The target was cytokinin riboside 5'-monophosphate phosphoribohydrolase from Enterococcus, or possibly one domain of it.

Target sequence: MKLTVFCGSRFGNKESYKFIAQTLGKYMAQEEIELVYGGSESGIMGVFSQTLLENNGKVTGIYPTGLFDSELPNTNVTTFIPTETIDERKVLLFEQGDAVLIFPGGLGTLEEFSQLLSWMAIDLTAKKPIGILDIGGYYEGLKTLLETFAKEEFMDAKWLDYVFFSNNPLELVDLLRAEVSETQLLLEEAN

Its site lay mainly along a helix spanning E15 to Q30, together with a second helical patch around P169 and L170 and the loops bearing K14, G136 and N168. The starting design was a 63-residue minibinder.

Starting sequence: SPKFDLSPEMLAAAARVQALHAERYGDPSPFTVFEIAMLDDAYEDDPDLTYEEAAELVNEVRQ

All structures and outcomes here came from computational prediction, and real binding may differ. Each candidate was made from the best design so far, called the baseline, and compared with it. Edits always refer to binder residues.

The first candidate, E44→N in the binder's second helix, left computed binding essentially unchanged. E44 had formed a salt bridge with target K26, whereas the shorter, neutral asparagine made no lasting contact. The bridge appeared dispensable, perhaps because binder D41 also paired with K26. The baseline was retained.

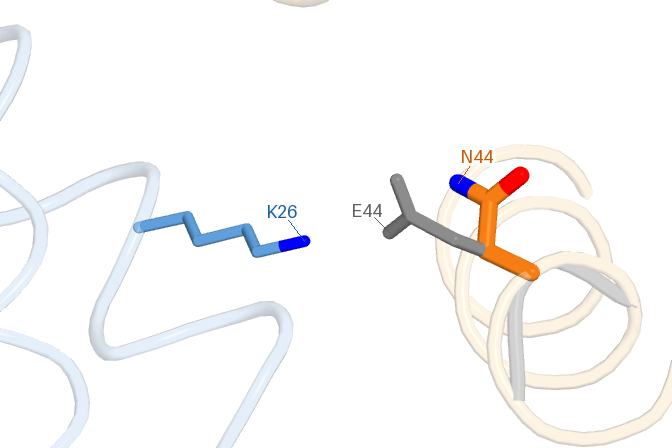
E44→N beside target K26, with the old side chain in gray, the new one in orange and the target in blue. Each close-up shows one of several predicted models, with close polar atoms joined by dashes; some don't hold up in repeat predictions, and the text doesn't count them.

With A37→K, in the same helix, the prediction stayed about level. The alanine had only grazed target T23. Lysine packed against it but brought a positive charge near target K26, and binder K3 lost contact with target Y27. Gains and costs may have cancelled, and the edit was not kept.

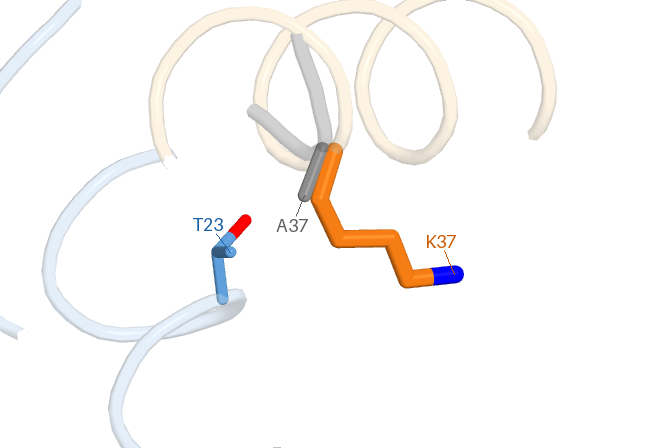
A37→K and target T23.

E60→Q, in the third helix, improved the modelled interface. Both residues packed against target K14 and S16 and hydrogen-bonded to S16, including its backbone. The edit removed a charge while preserving size, but the unchanged contacts did not explain the gain. This candidate became the baseline.

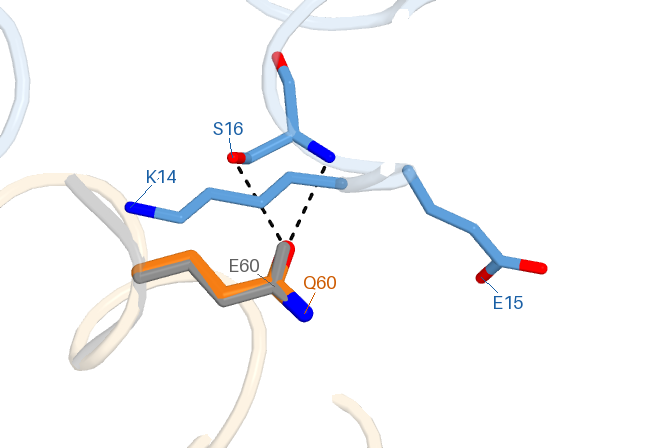
E60→Q with target K14, E15 and S16.

The candidate carrying F4→M, in the N-terminal loop, came out behind in the prediction. Phenylalanine had rested on target T23, Y27 and L170. Methionine reached Y27 and L170 but not T23, and binder K3 lost its packing on L170. In this setting the slimmer side chain seemed to cover the patch less well, and F4 stayed.

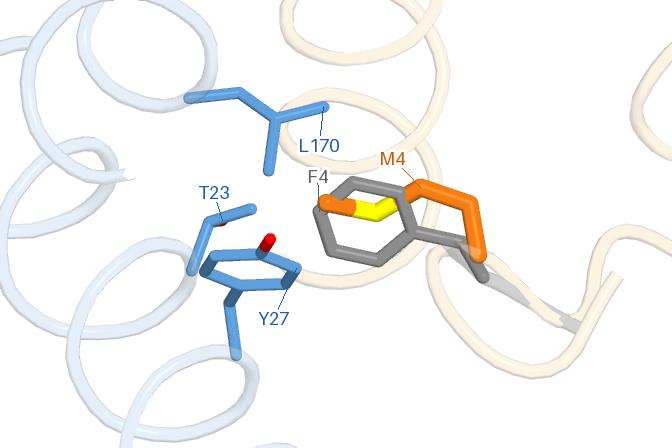
F4→M with target T23, Y27 and L170.

Computed binding went down sharply with Q60→W. Glutamine had hydrogen-bonded to target S16, whereas the tryptophan candidate could not be placed reliably on the target. A bulky ring probably suited this polar spot at the start of the target helix poorly, and the edit was discarded.

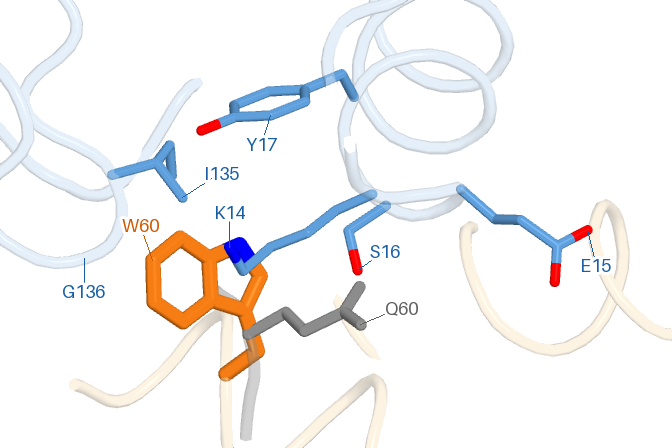
Q60→W among target K14, E15, S16, Y17, I135 and G136.

M38→Y, in the second helix, also made the modelled interface deteriorate severely. Methionine had lain against target F19; with tyrosine, the model settled on no trustworthy arrangement. A flexible chain may have fitted around F19 where a rigid, hydroxyl-bearing ring could not. M38 remained.

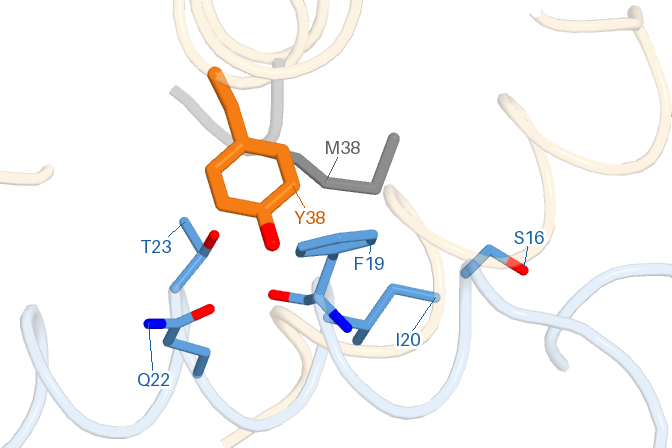
M38→Y laid onto the earlier design's pose, with target S16, F19, I20, Q22 and T23.

The paired edits V33→I and F34→A, in the second helix, came out far behind in the prediction and were dropped. V33 had hardly met target L170, but F34 had bridged both target helices through I20, T23, L24, P169 and L170. The candidate's placement was uncertain. Emptying that hydrophobic groove was the likelier cause, although neither edit was tested alone.

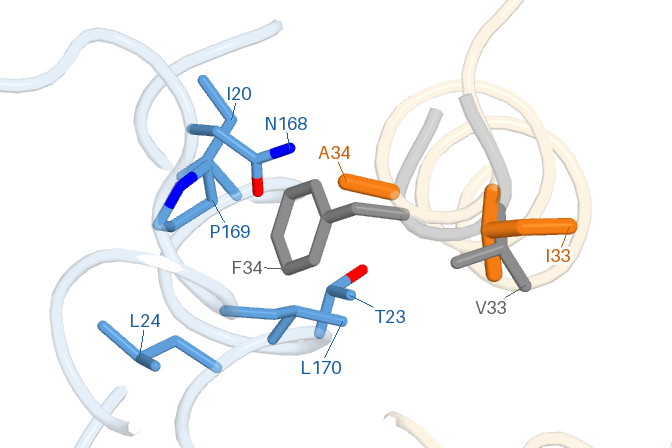
V33→I and F34→A with target I20, T23, L24, N168, P169 and L170.

For L57→E, in the third helix, computed binding fell steeply. Leucine had packed against target E15, S16 and F19, and its replacement yielded no dependable binding pose. Glutamate would have exchanged nonpolar packing for a negative charge near E15, a plausible double penalty. The baseline stood.

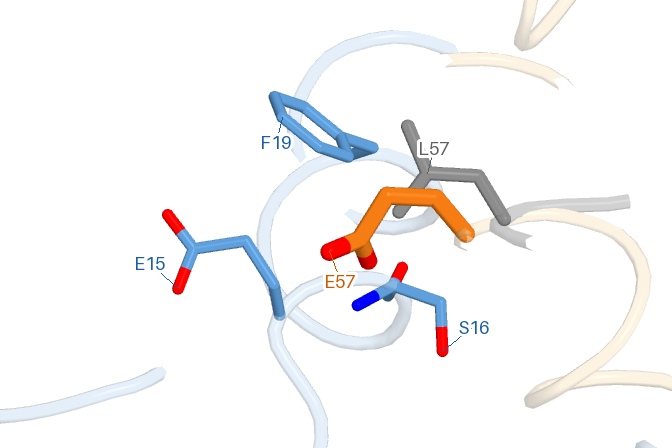
L57→E with target E15, S16 and F19.

Together, D41→V and D46→N improved the modelled interface. In the second helix, D41 had hydrogen-bonded to target T23 and made both packing contact and a salt bridge with K26. Valine gave up the polar interactions and packed against target Q22, T23 and K26, whose side chains offer nonpolar carbon as well as polar groups. Loop position 46 had no persistent target contact before or after. The valine was thus the more obvious contributor, but the edits were not separated, and both entered the baseline.

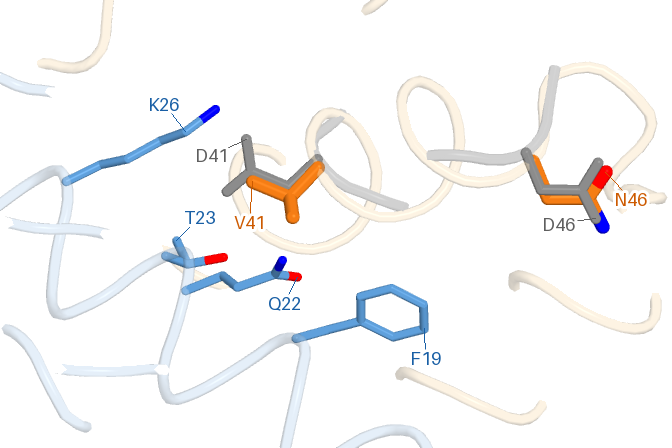
D41→V and D46→N with target F19, Q22, T23 and K26.

L57→A put the next candidate far behind in the prediction. Leucine's packing on target E15, S16 and F19 disappeared, leaving a hydrogen bond from the alanine backbone to S16. Binder V41 gained contact with F19, evidently without compensating. Since both a charged and a small replacement had fared badly, position 57 appeared to need hydrophobic bulk, and leucine was kept.

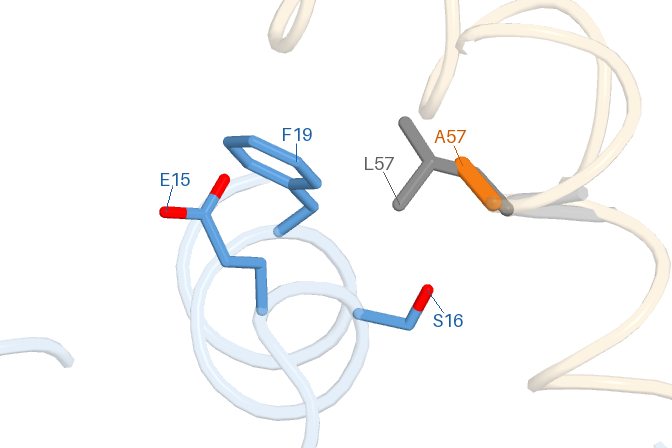
L57→A with target E15, S16 and F19.

F4→M was then made on the baseline containing V41 and N46, and computed binding went up. Methionine again kept target Y27 and L170 and lost T23, but now also packed against K26, while binder V41 gained contact with target F19. Removal of the D41 salt bridge may have left K26 freer to meet the methionine. The same edit had therefore given opposite results in different surroundings, and this time it was carried forward.

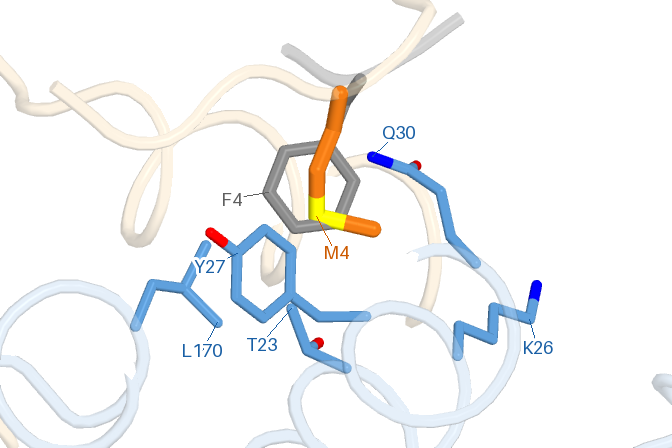
F4→M with target T23, K26, Y27, Q30 and L170.

The neighbouring loop edit K3→H made no appreciable difference to the modelled interface. In this baseline, K3 engaged the target only through a backbone hydrogen bond to Q30, which histidine preserved. That probably explained why the side chain mattered little, and K3 was left in place.

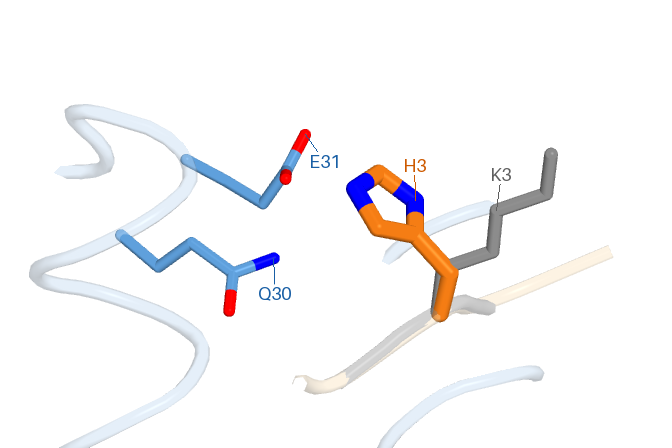
K3→H with target Q30 and E31.

The modelled interface deteriorated with V61→I, in the third helix. Isoleucine retained valine's packing on target I20 and its backbone-to-backbone hydrogen bond with G136, but contacts shifted elsewhere. Binder F34 traded target N168 for L24, V41 traded F19 for T23, M38 gained T23, and P2 lost E171. The extra carbon may have nudged the whole binder into a less favorable position. Valine stayed.

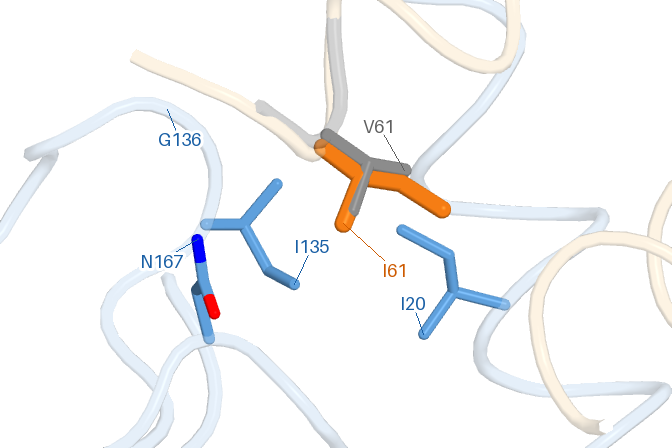
V61→I with target I20, I135, G136 and N167.

Combining F34→I and D45→Y, both in the second helix, sent computed binding far down. F34 had packed against target I20, T23, N168, P169 and L170, while D45 had lain against F19 and formed a salt bridge with K18. No credible pose emerged for the candidate, which was set aside. Isoleucine may have underfilled the groove and tyrosine could not supply the charge pair, but their effects could not be told apart.

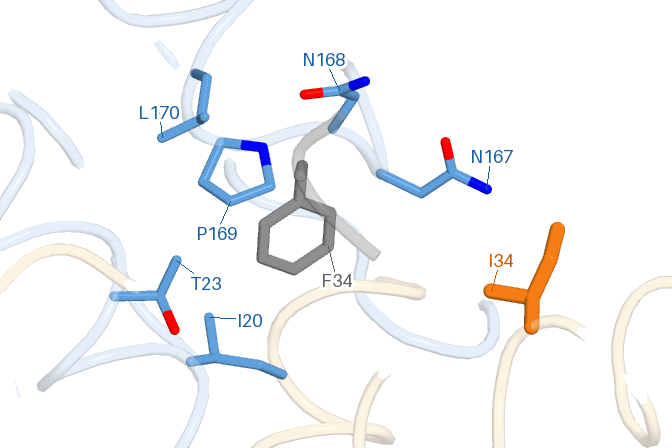
F34→I laid onto the earlier design's pose, with target I20, T23, N167, N168, P169 and L170.

The reversion Q60→E came out roughly even in the prediction. Glutamate kept a hydrogen bond to target S16 but lost the bond to its backbone and the packing on K14 and S16. Glutamine's earlier advantage thus seemed to depend on the rest of the design. The baseline kept Q60.

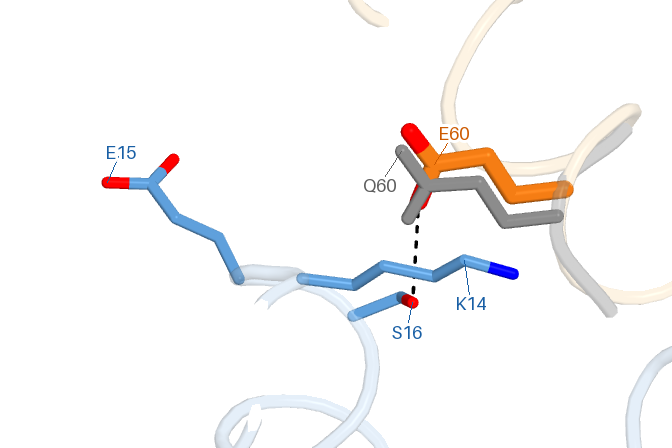
Q60→E with target K14, E15 and S16.

The best design overall carried F4→M, D41→V, D46→N and E60→Q. It came out far ahead of the starting design in the prediction, with a confidently modelled interface.

Final sequence: SPKMDLSPEMLAAAARVQALHAERYGDPSPFTVFEIAMLDVAYEDNPDLTYEEAAELVNQVRQ

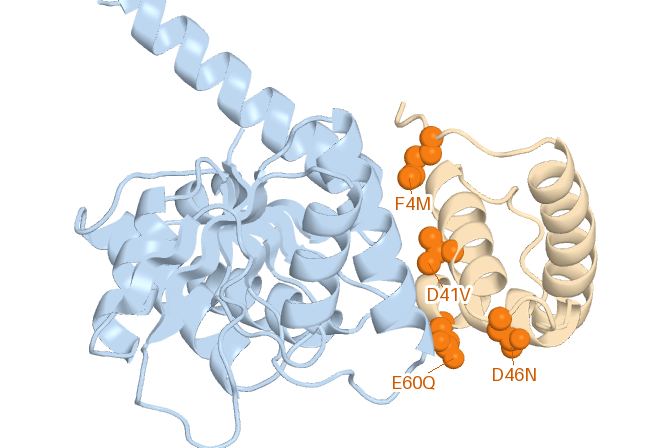
The final complex, with the target in pale blue, the binder in pale orange and side chains that differ from the start as orange spheres.

Overall, the predictions favored well-fitted hydrophobic side chains along the target helix: leucine at binder position 57 and flexible methionine at 38 against target F19, and valine at 61 against I20. Phenylalanine at 34 filled the groove between target I20, T23, P169 and L170, although it was only ever replaced alongside another edit. Valine at 41, introduced with N46, suited the surface around target F19, Q22 and K26, and only in that background was methionine preferred at 4, against K26, Y27 and L170. Position 60 favored a medium-sized polar residue able to hydrogen-bond to target S16, while the edits tried at 3, 37 and 44 mattered little. The predictions argued against a small or acidic residue at 57, bulky rings at 38 or 60, added size at 61 and, less certainly, loss of the ring at 34.